# Side-chain changes at a nanobody interface with a Pedobacter protein

The surface covered by the nanobody is a mostly helical patch, with some adjoining loop, on an RNA polymerase alpha subunit C-terminal domain-containing protein from Pedobacter. The target sequence may represent just one domain of that protein.

Target: MQEKRQGNEGFLDRAIDQLPVSDHFKNKSVELGFSTIRNITDLGWGKVMKLNGFCYSWFNELVKLLKNQGLLELLETK

Starting nanobody: QVQLQESGGGLVQPGGSLRLSCAASGSVSGIFGMGWYRQAPGKQREPVAISYINGITFYAEPVKGRFTISRDNAQNKVYLQMNSLKPEDTAVYYCWLMQFTPEADSWGQGTQVTVSS

Predicted structure:
């Protein structure tokens, strides 16, 4: 039985290519320069939305992923 | 639970304008984002314009400069002003709302926009 709590800590720092996300999300994350979800949340919304190469499908998947983990608020604080 | 109701769709000639409205009711606290998606026949639903918290907005590339999203927070409404409409804008437009909590996103029933001479 897996619990959300262990996933939260490992989730933020796990390599993105090890997460249950689409190949598009993995590939775009590398293109944008990210190795972990924490890399992304540390920037916050404003900077994420202005990235060179930003695309909405990548961002929408990020948002849904964070919402499912209860971590969406991490994007708002930077 | 949130309910969304769109209005303002219709038939318009190329170059014309329409203004879509969406009224939100129910438990509308904690909104992360609110906006519009569209679905053309035979295509997947795609984002058009989204107003995120703190005023950050996203526009899909094909609509930048032509569409403007805005809000009326007192009435829990969001609007999409669509100018310089093109035949490729023809689609069903759906209001969309996401809250911070893990509940599923909210969707309207859709309003048809048809751009044809």
């Amino acid at each position: 039985m897996q619990e959300k709590r262990q996933g939260n800590e490992g989730f933020l720092d796990r390599a993105i290519d090890q997460l249950p996300v689409s190949d598009h999300f993995k590939n775009k994350s590398v293109e944008l320069g990210f190795s972990t979800i924490r890399n992304i949340t540390d920037l916050g919304w404003g900077k994420v939305m202005k990235l060179n190469g930003f695309c909405y499908s990548w961002f929408n998947e990020l948002v849904k992923l964070l919402k499912n983990q209860g971590l969406l608020e991490l994007l708002e604080t930077k | 639970q949130v309910q969304l109701q769109e209005s303002g769709g219709g038939l318009v000639q190329p170059g014309g304008s329409l203004r879509l409205s969406c009224a939100a009711s129910g438990s509308v606290s904690g909104i992360f984002g609110m906006g519009w998606y569209r679905q053309a026949p035979g295509k997947q639903r795609e984002p058009v314009a989204i107003s995120y918290i703190n005023g950050i907005t996203f526009y899909a590339e094909p609509v930048k400069g032509r569409f403007t999203i805005s809000r009326d927070n007192a009435q829990n409404k969001v609007y999409l002003q669509m100018n310089s409409l093109k035949p490729e804008d023809t689609a069903v437009y759906y209001c969309w709302l996401m809250q911070f909590t893990p509940e599923a996103d909210s969707w309207g029933q859709g309003t048809q926009v048809t751009v044809s001479s």

All structures and effects described here come from computation, and none has been measured experimentally. Each round mutates the reference, meaning the best design so far, and is compared with it. Mutations are always in the binder, which is numbered sequentially and not by an antibody scheme.

## CDR2 and CDR1

The thing to know about F58->L, in round 1, is that it is predicted to weaken the interaction with the target. The mutation replaces an aromatic ring in CDR2 with a smaller aliphatic group. Neither the starting design nor the variant docks in a reliable orientation, so no contact can explain the difference.

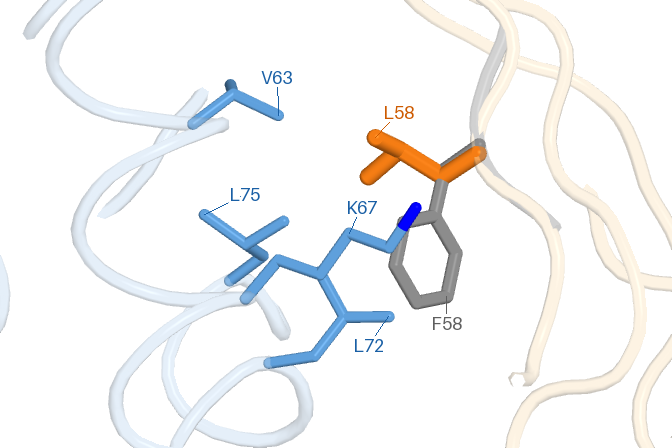
F58->L near target V63, K67, L72 and L75, with the old binder overlaid on the new pose; in all close-ups the old side chain is gray, the new one orange and target residues blue. Dashes in these pictures mark polar contacts in a single prediction; the discussion ignores those that don't recur across predictions.

With F58->D, in round 2, the modelled complex seems more loosely bound. The same position now carries a short, negatively charged side chain. The binder's placement is still uncertain, leaving the cause open, and the starting design remains the reference.

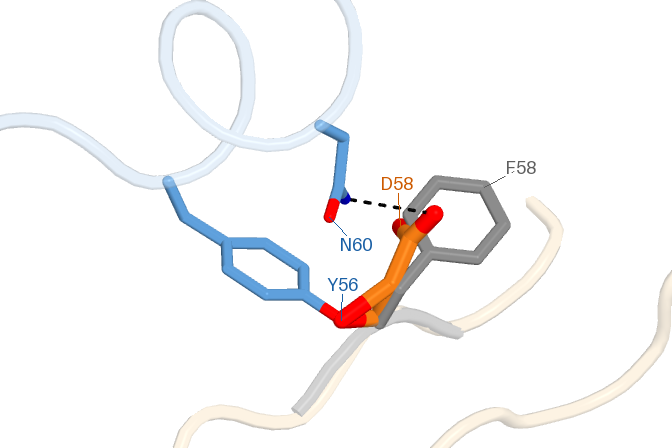
F58->D near target Y56 and N60, with the old binder overlaid on the new pose.

In round 3, G30->R improves predicted target engagement. The binder now adopts a well-defined pose, in which the new CDR1 arginine forms a salt bridge with E76 in a target loop. Glycine has no side chain to offer, whereas a long, positive one can reach the carboxylate and plausibly fix the binder's orientation. The mutation is carried forward.

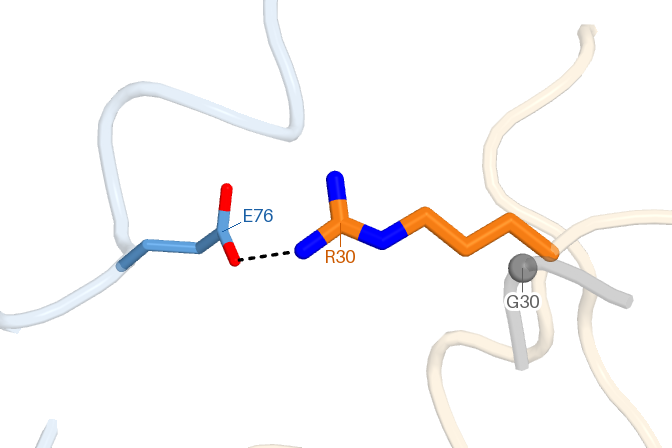
G30->R beside target E76.

## CDR3 and the target lysines

Following D105->H, in round 4, the binder is expected to bind much more weakly. D105 in CDR3 only grazes target K64 and K67, yet the histidine variant has no dependable pose. Losing a negative charge near two lysines may cost more than such light contact suggests.

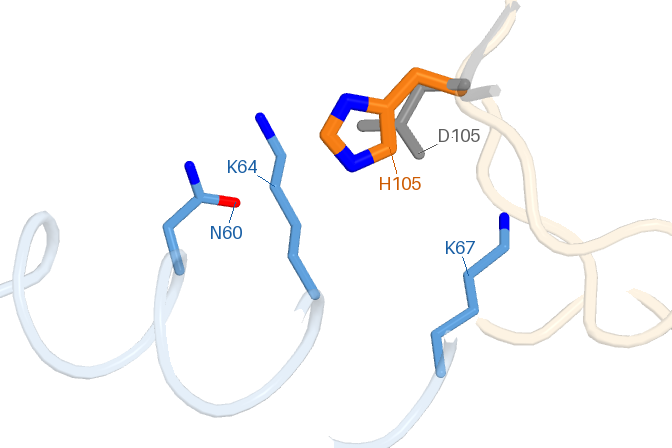
D105->H near target N60, K64 and K67, with the variant overlaid on the earlier pose.

Round 5 tests M98->Y + P102->Q, a pair that greatly weakens the predicted interaction. In the reference, CDR3 residue M98 rests against target V63 and K67, while P102 brushes K67. The variant cannot be placed with confidence. Tyrosine could crowd the site, or removing proline could loosen the loop, and this round cannot separate the two.

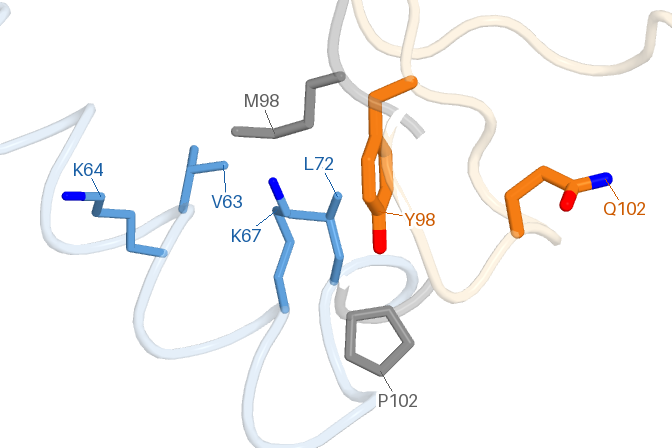
M98->Y + P102->Q with target V63, K64, K67 and L72.

## The hydrophobic patch and its acidic edge

With F32->V + I53->L, in round 6, the modelled complex seems about as tightly bound. In CDR1, valine keeps the contact F32 makes with target L72 but loses V63. In CDR2, leucine meets target W45 and E76 as isoleucine does.

Elsewhere, binder R30 and D105 gain salt bridges to target E73 and K64 respectively, and binder M98 reaches K64, while binder F100 loses contact with E76. These shifts may offset one another, and the reference is unchanged.

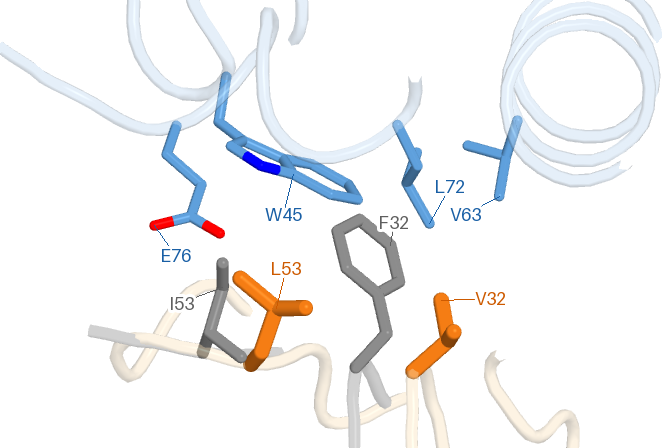
F32->V + I53->L with target W45, V63, L72 and E76.

In round 7, Y52->R sharply reduces computed target engagement. The CDR2 tyrosine lies against target W45 and F59, and with arginine the pose becomes uncertain. A ring probably suits these aromatic neighbours better than a flexible, charged side chain that is costly to remove from water.

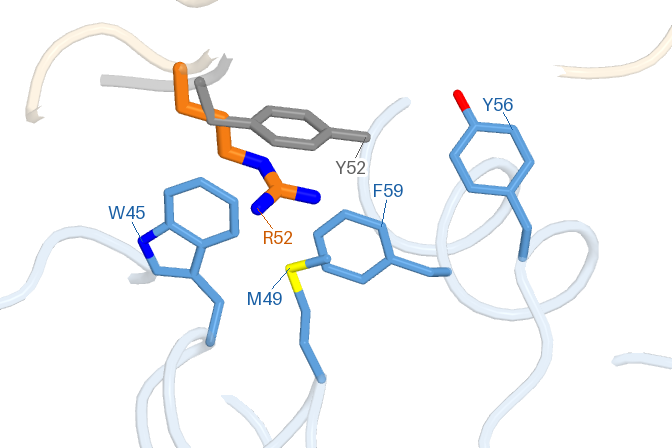
Y52->R near target W45, M49, Y56 and F59, with the variant overlaid on the earlier pose.

Following F32->L + F58->Y, in round 8, predicted binding is far weaker. Binder F32 sits against target V63 and L72, and binder F58 against target Y56, but the variant has no reliable docking. Because valine is tolerated at position 32 in round 6, the loss of that ring is not a sufficient explanation. Leucine's shape, the added hydroxyl at 58, or both could be responsible.

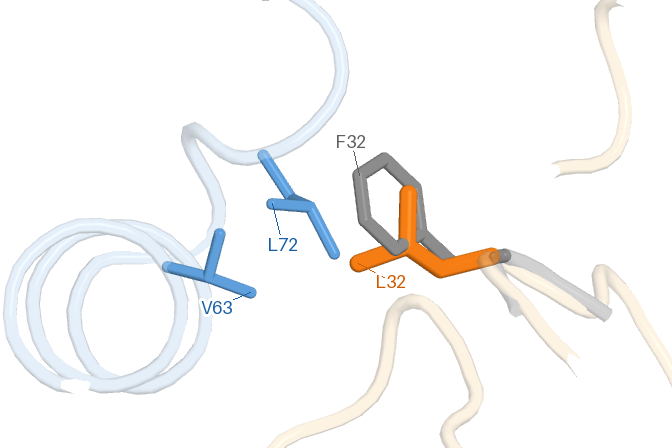
F32->L near target V63 and L72, with the variant overlaid on the earlier pose.

The main point about F100->Y, in round 9, is that it leaves the predicted interaction essentially alone. The CDR3 ring still lies across target L72, E73 and E76, and its new hydroxyl hydrogen-bonds to E76. Binder R30 also gains a salt bridge to E73. These polar contacts may merely replace interactions with water, and the mutation is not retained.

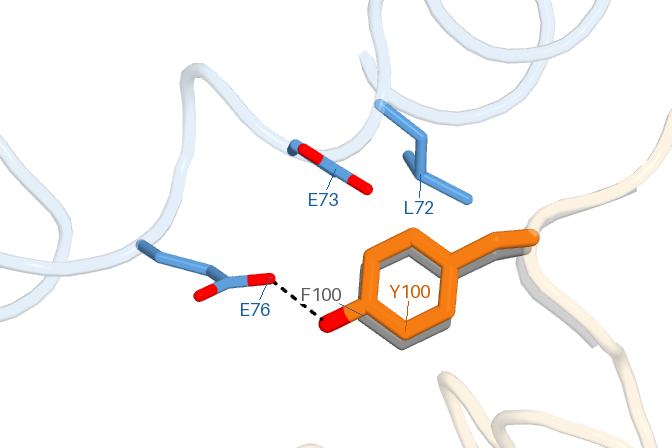
F100->Y with target L72, E73 and E76.

With I56->L, in round 10, the computed complex seems just as tightly bound. Both isomers at this CDR2 position touch target W45 and M49, suggesting that the exact branching matters little. The reference keeps isoleucine.

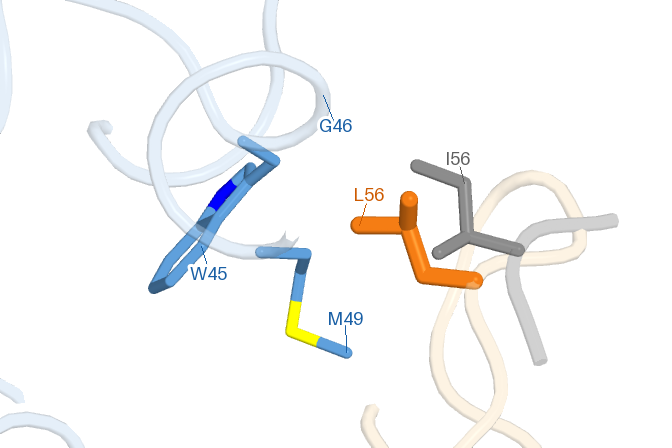
I56->L with target W45, G46 and M49.

In round 11, R30->I greatly reduces predicted engagement. Isoleucine cannot form the salt bridge to target E76, and the defined pose disappears. Together with round 3, this suggests that position 30 needs positive charge and reach, and that hydrophobic bulk is no substitute.

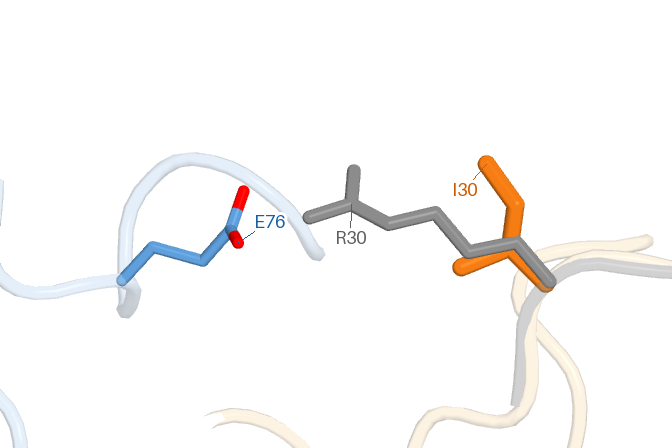
R30->I near target E76, with the variant overlaid on the earlier pose.

## CDR3 around target K67, and neighbouring loops

Following M98->T + E103->D, in round 12, the binder is predicted to bind more strongly. Position 98 exchanges methionine's packing against target V63 and K67 for a threonine hydrogen bond to K67. Position 103 keeps its backbone hydrogen bond to K67 and its negative charge, on a shorter side chain. Compact polar groups may accommodate the lysine better, although neither mutation is tested alone. Both enter the reference.

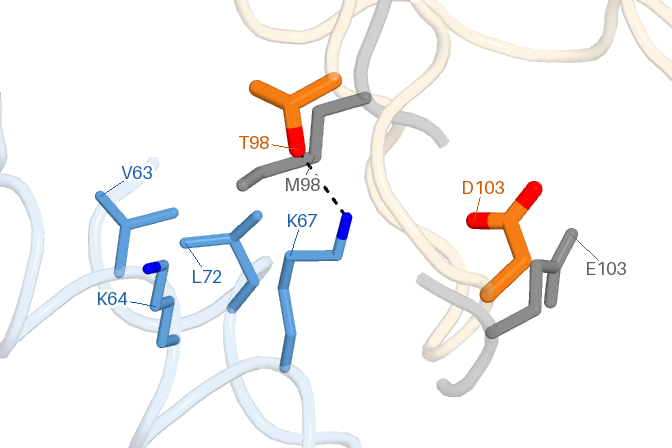
M98->T + E103->D with target V63, K64, K67 and L72.

Round 13 introduces Q99->R, which weakens the modelled interaction. The backbone hydrogen bond from this CDR3 position to target K67 survives, but the salt bridge between binder R30 and target E76 is lost. An extra positive charge near the lysine may shift the binder enough to disturb that separate contact.

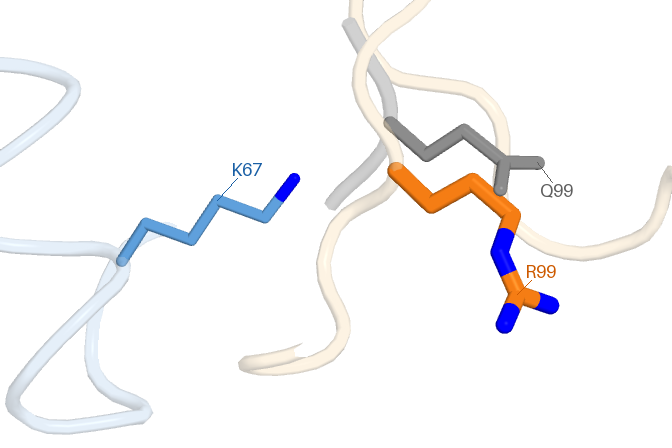
Q99->R beside target K67.

With I53->F + I56->S + F100->Q, in round 14, the predicted complex seems much more loosely bound. In the reference, binder I53 touches target W45 and E76, binder I56 touches W45 and M49, and binder F100 covers L72, E73 and E76. No trustworthy pose remains after the change. Removing the ring at 100 is a plausible cause, but added bulk at 53 or the small serine at 56 could also contribute.

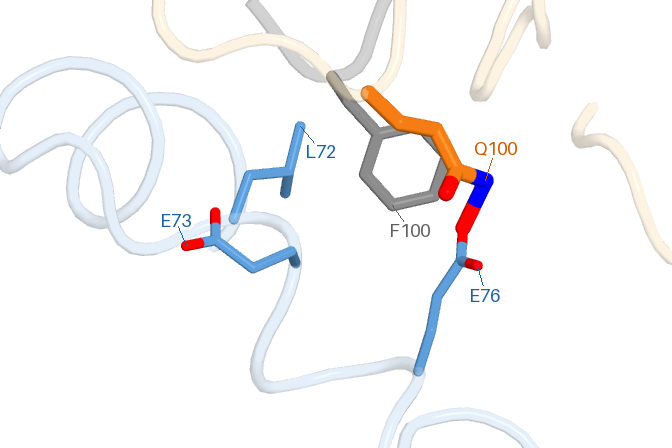
F100->Q with target L72, E73 and E76.

In round 15, F32->V + W96->T lowers computed engagement by a large margin. Binder F32 by now contacts target W45, F59, V63 and L72, whereas W96, at the base of CDR3, only skims target Y56. The variant's placement is uncertain. Valine may be harder to tolerate than in round 6 now that the ring has more partners, or the tryptophan may support the binder's own structure.

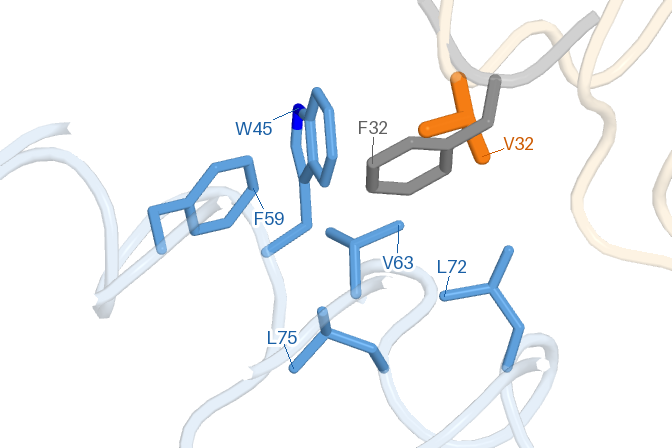
F32->V with target W45, F59, V63, L72 and L75.

## CDR2 and the loops beside it

Following I56->V, in round 16, the binder is expected to bind about as strongly as before. Valine is one carbon smaller but still reaches target W45 and M49. As in round 10, the precise aliphatic shape appears unimportant, and the reference stands.

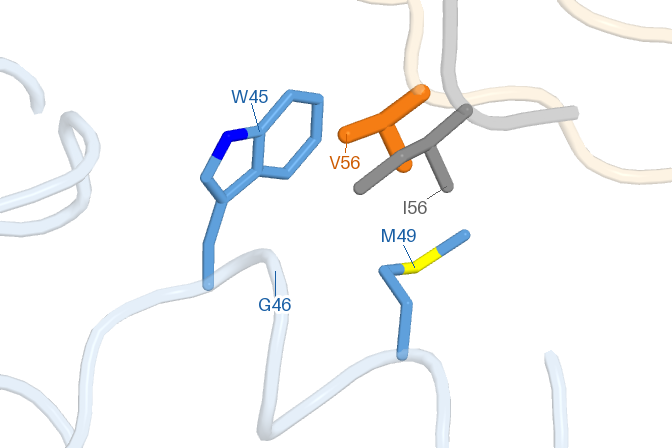
I56->V with target W45, G46 and M49.

The thing to know about I53->S + I56->N, in round 17, is that it strengthens the predicted interaction. Serine gives up packing against target W45 and E76 and instead hydrogen-bonds to E76. Asparagine keeps contact with target M49 but not W45, and binder F32 additionally reaches target L75.

Neither CDR2 position therefore seems to require a hydrophobic residue, and the less hydrophobic loop may let F32 settle further into the patch. The pair is carried forward, with the individual contributions unresolved.

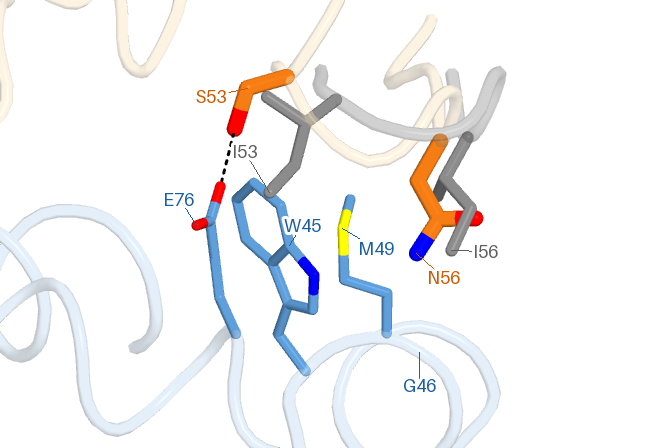
I53->S + I56->N with target W45, G46, M49 and E76.

With F58->I, in round 18, the modelled complex seems more tightly bound. Phenylalanine touches only target Y56, whereas isoleucine meets target M49, F54 and Y56. Binder D103 gains a salt bridge to target K67, while binder S53 loses its hydrogen bond to E76.

The branched side chain appears to fit this hydrophobic corner better, and it is retained. Leucine's poorer result in round 1 comes from a design without a settled pose, so the two are not directly comparable.

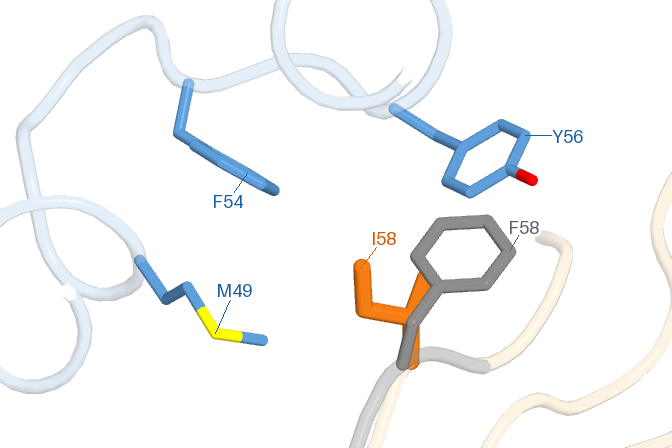
F58->I with target M49, F54 and Y56.

In round 19, R30->K + G33->A + A104->P improves predicted target engagement. Lysine preserves the salt bridge to target E76, while positions 33 in CDR1 and 104 in CDR3 make no consistent target contact before or after. Binder D103 loses its salt bridge to K67, so the contacts do not explain the gain. Alanine and proline may stiffen their loops, but no mutation is isolated. All three are kept.

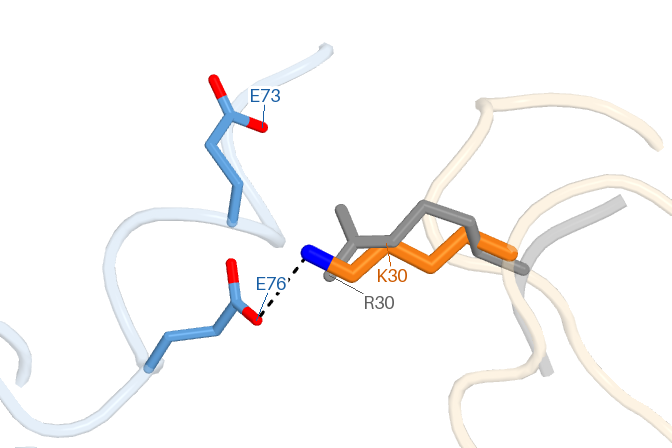
R30->K with target E73 and E76.

## The resulting interface

The round 19 design is the best overall, with a confidently modelled interface and far better predicted binding than the start. It carries G30->K + G33->A + I53->S + I56->N + F58->I + M98->T + E103->D + A104->P.

Final nanobody: QVQLQESGGGLVQPGGSLRLSCAASGSVSKIFAMGWYRQAPGKQREPVAISYSNGNTIYAEPVKGRFTISRDNAQNKVYLQMNSLKPEDTAVYYCWLTQFTPDPDSWGQGTQVTVSS

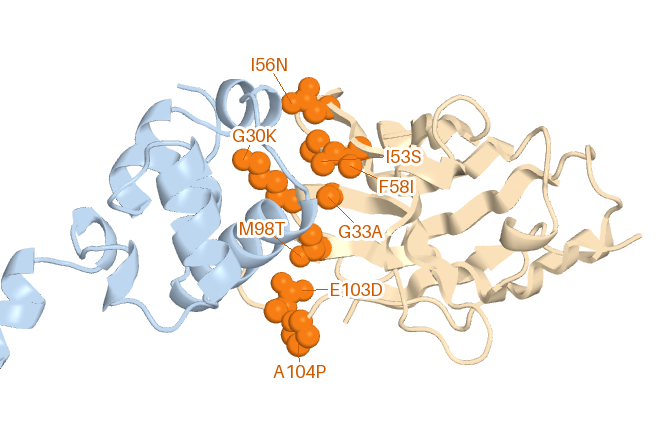
The whole final complex, with the target pale blue, the binder pale orange and side chains that differ from the start as orange spheres.

The predictions favor a hydrophobic centre flanked by complementary charges. Aromatic rings form that centre: binder F32 covers target W45, F59, V63, L72 and L75, binder Y52 covers W45, M49 and F59, and binder F100 covers W45, L72, E73 and E76. Tyrosine serves about equally well at 100.

Target Y56 is met by binder I58 and framework P47, and hydrogen-bonds to framework Y37. Nearby, binder N54 touches target W45 and binder N56 touches M49. Small polar residues are accepted together at binder positions 53 and 56.

On one flank, target E76 calls for arginine or lysine at binder position 30, the only site where a single mutation turns an uncertain pose into a defined one. On the other, target K67 is best served by a polar, acidic CDR3, with a hydrogen bond from T98, backbone hydrogen bonds from Q99, T101 and D103, and a salt bridge from D105.

The predictions argue against an uncharged residue at binder position 30, arginine at 52 or 99, and replacing the acid at 105 with histidine. Tyrosine at 98 and loss of the rings at 32, 96 or 100 also warrant caution, although that evidence comes only from combined mutations.